Designing a minibinder against Hypoxic response protein 1

A phenylalanine stands among the leucines and isoleucines of a largely helical site on Hypoxic response protein 1, a bacterial protein, with charged side chains scattered around them. The binder is a 63-residue design with two helices. Every structure and outcome here comes from computation, and none from experiment.

Target sequence: MSVGRICIREVDVIGPDESARVAASRMHARKVGTLIVVDQSMTPVGLVTDRDLTIRVLAEGKDAHRTTVRQIMSAAPSTVQEDTSIEDALAIMRSGTFRRLPVVDEDDQLVGILSLDDILELLAEEFSEIGWLLKQEEPGSLGERWQSGVGPEA

Starting binder: NERERLERLLAYLERQARILEAIIEILRRQNGDDGVDEEIEELEHILRRIYRMIERVRRRLAQ

The predicted pose of the binder on its target:
Amino acid sequence: MSVGRICIREVDVIGPDESARVAASRMHARKVGTLIVVDQSMTPVGLVTDRDLTIRVLAEGKDAHRTTVRQIMSAAPSTVQEDTSIEDALAIMRSGTFRRLPVVDEDDQLVGILSLDDILELLAEEFSEIGWLLKQEEPGSLGERWQSGVGPEA
Amino acid sequence: NERERLERLLAYLERQARILEAIIEILRRQNGDDGVDEEIEELEHILRRIYRMIERVRRRLAQ
């Protein structure tokens, strides 16, 4: 199973020189808590969250119109590519504090986002299918079905 | 052949178990066993079911 098969392709982005006010408005309008900060080449350069806005702008008493995303973002995010395995992506999530990783192409341009929740949803679907098969299969038949249709490692 | 198919199924189940274990570990570190105990308990239940499936396949391969 690779990242490209699971990741979400519609990704909410923002530029590093946009204001914290714009970031908050975009999160509200898009109903998201995280934006991927991209440069003009669409290369991920950071992540900014509603928690960042709460702690680094509101709690510190900063002016949201004058504070830039660059000043409050988590810079230099780890990324993965579409052909990265889920295990490798999980290892990266485990080593950092992230539940989300930007997905990039060969030119480091953003093509998607992978979240821990997306991996969990896939496992839940696969586990349900495996449970049905094992309940109904004799021992010799289980490998045959799994090989052809149950395991989504394409 | 049946043995080869069972070996592939075992490898798949073991992979899913490793993935789920990693996810549970990530969730525990982020919440310190508080705040998401119901979610973690559900995932641990699923993991135990995967281990039972692994044991069934292993027993058949050991004949």

Mutations are always in the binder, while M1 and all residues numbered above 63, including that phenylalanine, F127, belong to the target. The starting design, which has no reliably predicted placement on the target, serves as the first running best.

Trial 1, E2D/L43E, ranks about level with the start. It shortens an acid in the first helix and replaces a leucine with an acid in the second. The binder's placement stays uncertain, leaving no contacts to interpret, and neither mutation is kept.

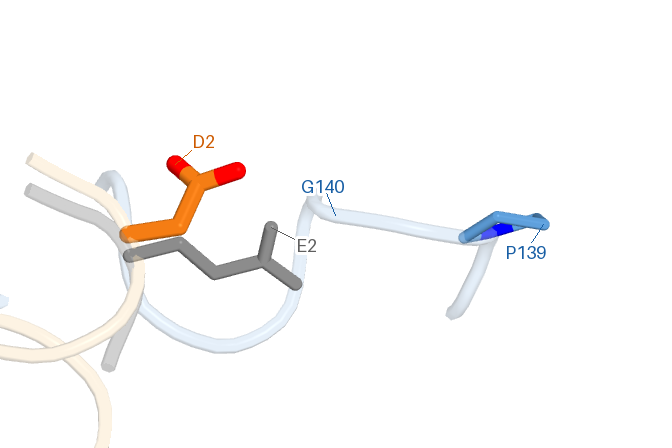
E2D near target P139 and G140, with the old side chain in gray, the new one in orange and target residues in blue. Throughout, dashed lines are the polar contacts of just the one model drawn; the description keeps to bonds found in a majority of the models.

Trial 2, R8G, is predicted to be harmless but brings no gain. Glycine removes a positive charge from the first helix and generally makes helices less stable. G8 finds no consistent partner on the target, and the arginine stays.

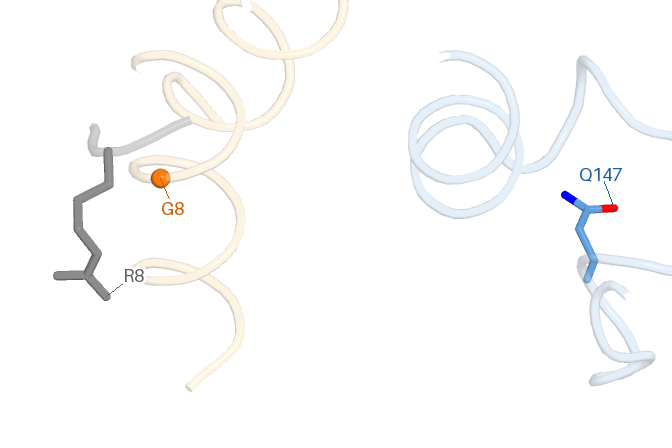
R8G with target Q147.

In trial 3, I23W/I46V ranks lower. One helix gains a bulky ring and the other loses a methyl group. Neither design has a dependable placement, so contacts cannot explain the drop, and the start remains the running best.

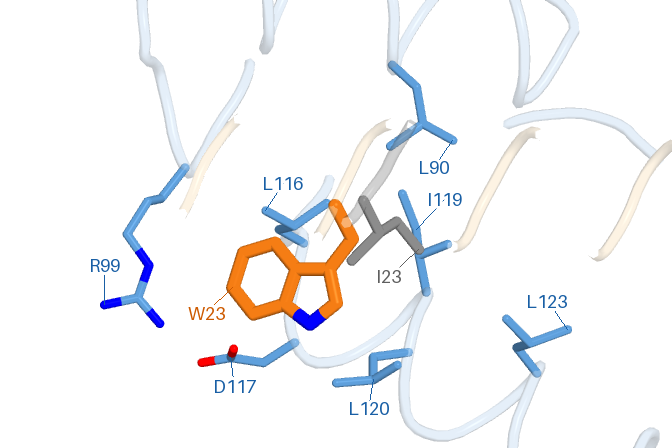
I23W among target L90, L116, I119, L120 and L123.

With Q16N/I26V in trial 4, the modelled interface improves, and the binder now has a definite position. Both first-helix side chains become one carbon smaller. N16 hydrogen-bonds to target E126, while V26 rests against M93, R94 and L116. An amide suits an acidic partner and valine suits a mostly greasy patch, but either mutation could be responsible. Both are carried forward.

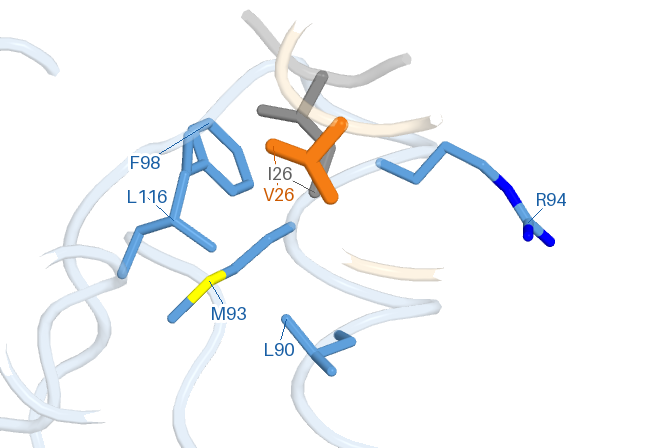
I26V with target L90, M93, R94, F98 and L116.

Trial 5, L20H/E25D, leaves computed binding about where it was. Position 20 moves from target F127 to L123, and D25 lies closer against R94 than the glutamate did. Binder L9 and M53 gain packing on L134 and F127 respectively, but N16 loses its hydrogen bond, I23 leaves I119, and binder E39 nears the like-charged D117. Gains and losses may cancel, and the running best is unchanged.

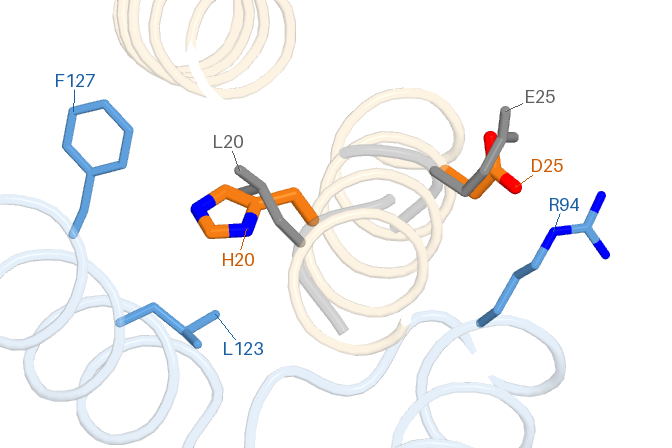
L20H and E25D with target R94, L123 and F127.

Trial 6, E2Y/I19K, is predicted to be harmful. Binder E2 had no regular partner, whereas I19 lay against target I86, E87 and L123. The binder's placement now becomes uncertain. A lysine charge beside those hydrophobic residues is the likelier cause, even with E87 nearby, and both mutations are dropped.

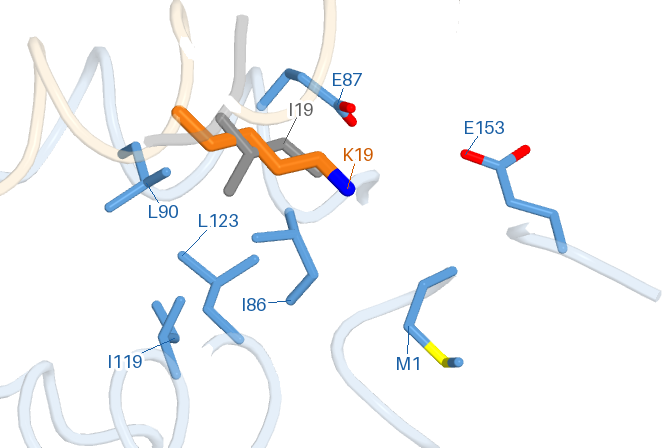
I19K with target M1, I86, E87, L90 and L123.

In trial 7, L9A/L20Y ranks higher. L9 only grazed target L133, yet the smaller alanine packs against L133 and L134, perhaps by letting the helix approach more closely. Y20 lies on L123, where the leucine had used F127. The whole binder shifts: its Y12 reaches L133 and its E39 forms a salt bridge with R99, while its I46 and M53 leave F127 and L134. The pair enters the running best with the credit undivided.

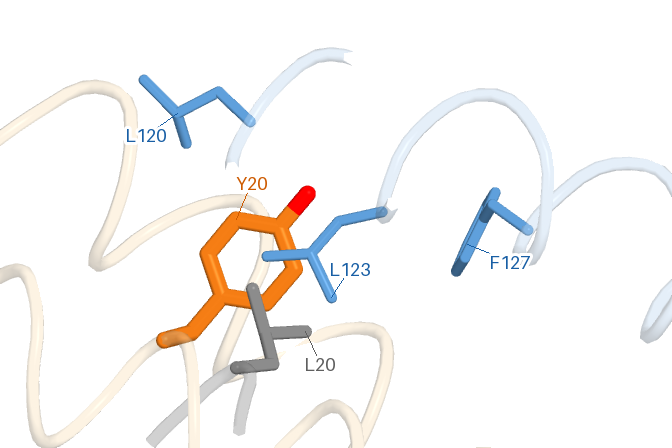
L20Y with target L120, L123 and F127.

L6H/L43W, in trial 8, sends computed binding sharply down. Binder L6 only brushed target L134 and E137, and L43 only brushed L120, yet the binder no longer settles in one place. Such light contacts do not explain so large a loss, though the rings may crowd the interface or disturb the binder's own fold. Both leucines stay.

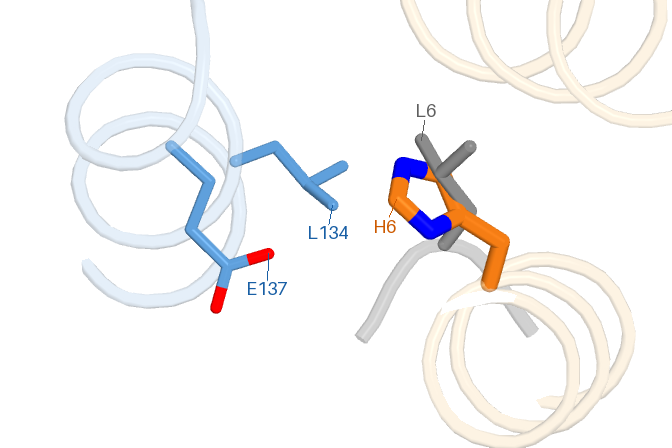
L6H with target L134 and E137.

Trial 9, R29A, is predicted to be helpful. The arginine, on the first helix, pressed against target R94, putting positive charges side by side. Alanine makes only glancing contact with R94 and T97, and binder Y20 gains packing on F127. This single mutation earns the credit, probably by relieving repulsion, and is carried forward.

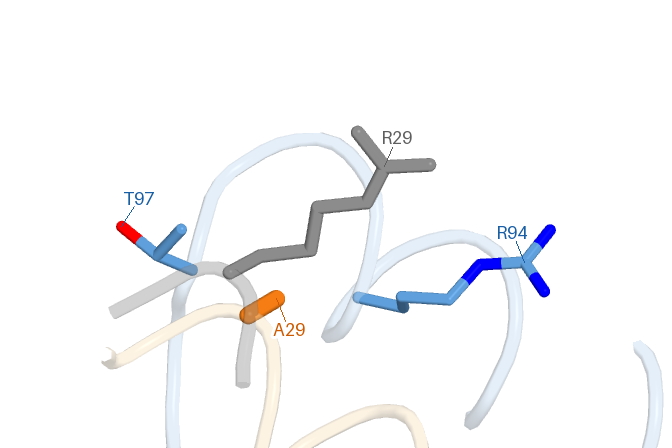
R29A with target R94 and T97.

In trial 10, A29Y/E39Q ranks much lower. Y29 packs against target R94 and hydrogen-bonds to it, and binder Q30 gains a hydrogen bond to the backbone of F98. On the second helix, however, neutral Q39 gives up the salt bridge to R99 and only skims R99 and L120. The lost charge pair may outweigh the new contacts, although the tyrosine could also be at fault. Neither is kept.

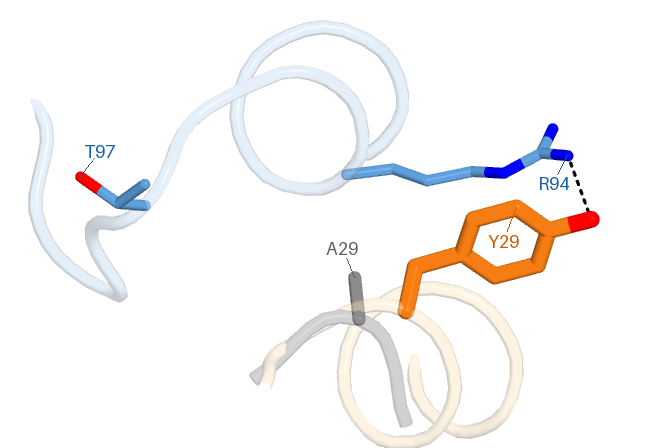
A29Y with target R94 and T97.

The modelled interface deteriorates badly in trial 11, R5A/V26T. Binder R5 had packed and hydrogen-bonded with target Q136, and V26 had nestled among L90, M93, R94 and L116. Afterwards, no placement is dependable. Threonine resembles valine in shape but brings a hydroxyl into greasy surroundings, a plausible cost alongside the loss of the arginine. The running best stands.

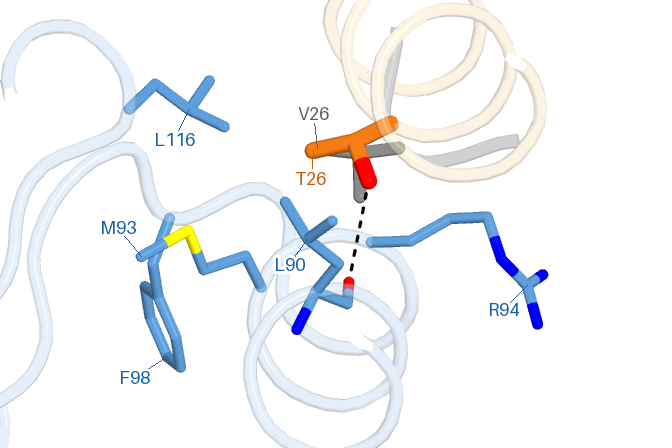
V26T with target L90, M93, R94, F98 and L116.

Trial 12, I50T/R56E, raises computed binding. Both positions lie on the second helix. I50 had packed on target F127, whereas T50 just reaches W146, and E56 sits more firmly on L142 than the arginine did. Binder R49 comes onto F127 as Y20 leaves it, Y12 meets E126, and R18 forms a salt bridge with E87. The benefit may come from this wider rearrangement, and both mutations are kept.

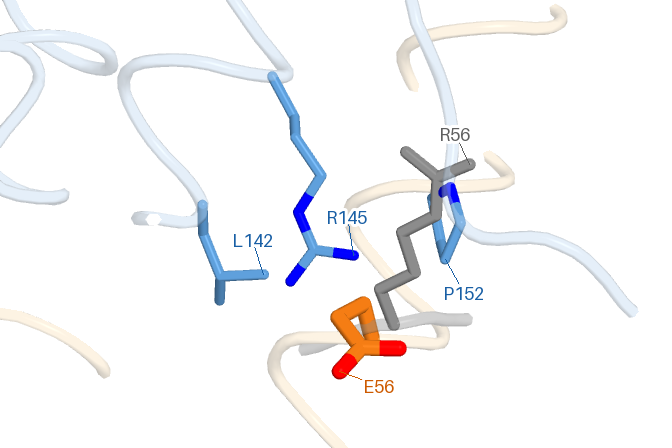
R56E with target L142, R145 and P152.

In trial 13, M53A ranks lower. The long, flexible methionine on the second helix reached target L134, L142 and W146, and alanine retains only W146. Binder R5 moves away from the like-charged K135 and onto Q136, but N16 loses its hydrogen bond to E126. Position 53 seems to need hydrophobic reach, so methionine stays.

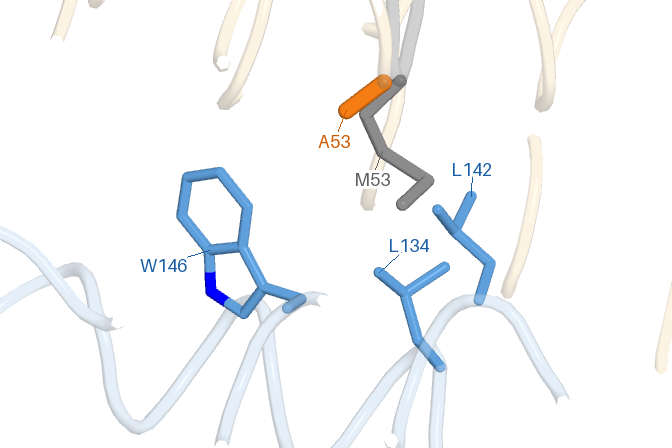
M53A with target L134, L142 and W146.

Trial 14, L6A/R15I/Y20W, is predicted to be very harmful. W20 spreads over target L120, L123 and A124, where tyrosine packed on L123 alone. But I15 cannot replace the arginine's salt bridge to E126, and A6 loses a faint contact with L134. The binder shifts, bringing its I19 onto M1 and its M53 onto F127 and I130, while its R8 and A9 leave L133. The broken salt bridge is a reasonable suspect, though not isolated, and all three mutations are discarded.

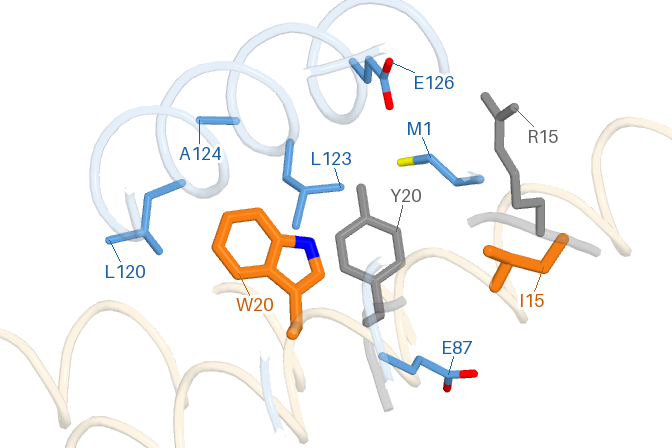
Y20W and R15I with target L120, L123, A124 and E126.

With I23E in trial 15, computed binding falls steeply. I23 sat on the first helix among target L90, L116 and L120, and with glutamate the binder has no reliable position. Burying a carboxylate among leucines would strip away its water without offering a countercharge. The isoleucine is retained.

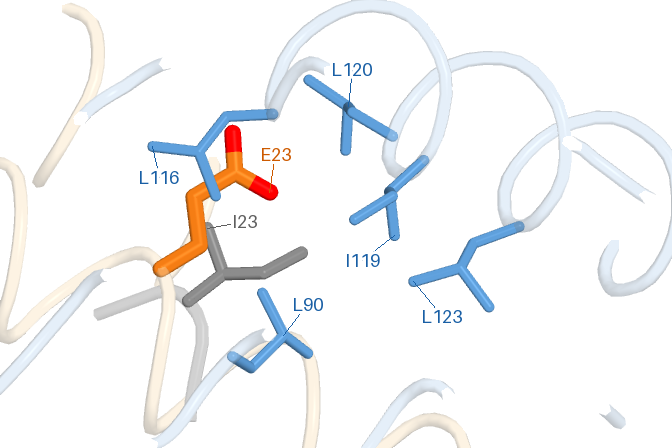
I23E among target L90, L116, I119, L120 and L123.

In trial 16, E2R/Y12T/R49A improves the modelled interface. Position 2 trades a salt bridge with target K135 for a light touch on E137. T12 keeps E126 and I130 but releases L133. A49 keeps F127 while losing the arginine's contact with G149 and its hydrogen bond to the backbone of W146. Meanwhile, binder R5 leaves K135 to pack on L133 and form a salt bridge with E137, and A9 moves to I130 as it and R8 leave L133. Smaller side chains and better charge pairing may seat the binder more comfortably. All three mutations are carried forward.

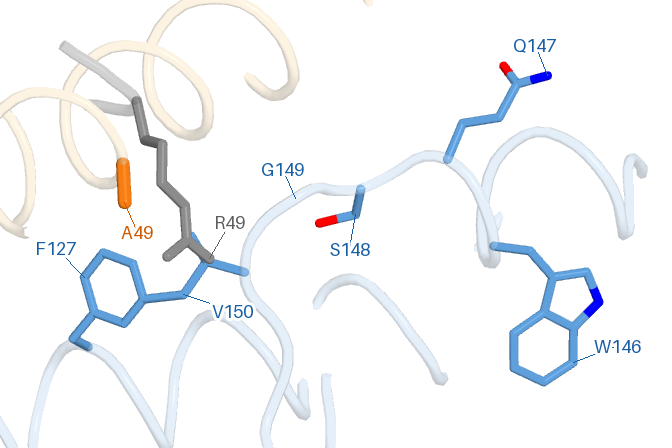
R49A with target F127, W146 and G149.

Trial 17, Y20L/E25I/R59V, ranks lower. L20 packs on target L123 and F127 instead of L120 and L123, I25 leans on R94, which glutamate hardly reached, and V59 loses a slight contact with E144. Binder L13 and N16 gain F127 and R2 pairs with E137, but A49 leaves F127 and Q30 loses its hydrogen bond to R99. These mixed changes identify no clear cause, and none is kept.

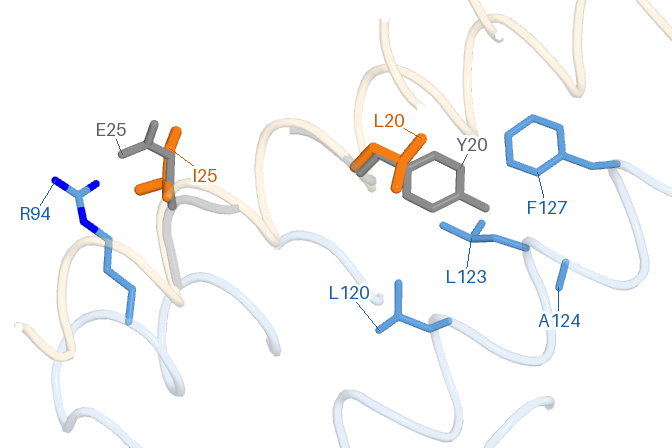
Y20L and E25I with target R94, L120, L123, A124 and F127.

The best design overall is that of trial 16, carrying E2R/L9A/Y12T/Q16N/L20Y/I26V/R29A/R49A/I50T/R56E. It ranks far above the start and has a confidently predicted interface.

Final binder: NRRERLERALATLERNARIYEAIIEVLRAQNGDDGVDEEIEELEHILRATYRMIEEVRRRLAQ

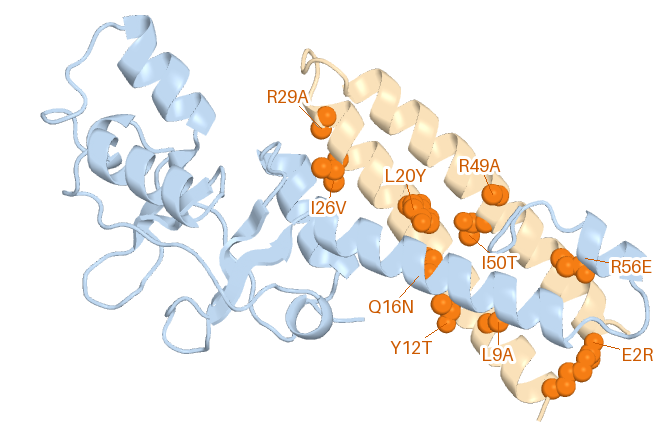
The final complex, with the target in pale blue, the binder in pale orange and side chains that differ from the start as orange spheres.

The predictions favor a hydrophobic stripe on the binder's first helix, with I19, Y20, A22, I23 and V26 covering the target surface around I86, L90, M93, L116, L120 and L123. Small A9 and T12 join L13 against target I130. On the second helix, L43 meets L120, A49 meets F127, V57 meets L134, and the long M53 spans F127, I130, G131 and L134. The clearest evidence, from single mutations, favors keeping charge out of position 23, retaining a long hydrophobic side chain at 53, and avoiding arginine at 29 beside target R94.

Around this core, the predictions favor complementary polar partners: binder R5 for target E137, R15 and N16 for E126, Q30 and E39 for R99, and R60 for E138. Combined mutations suggest, less firmly, avoiding lysine at 19, a hydroxyl at 26, bulky rings at 6 and 43, and loss of the charges at 15 and 39.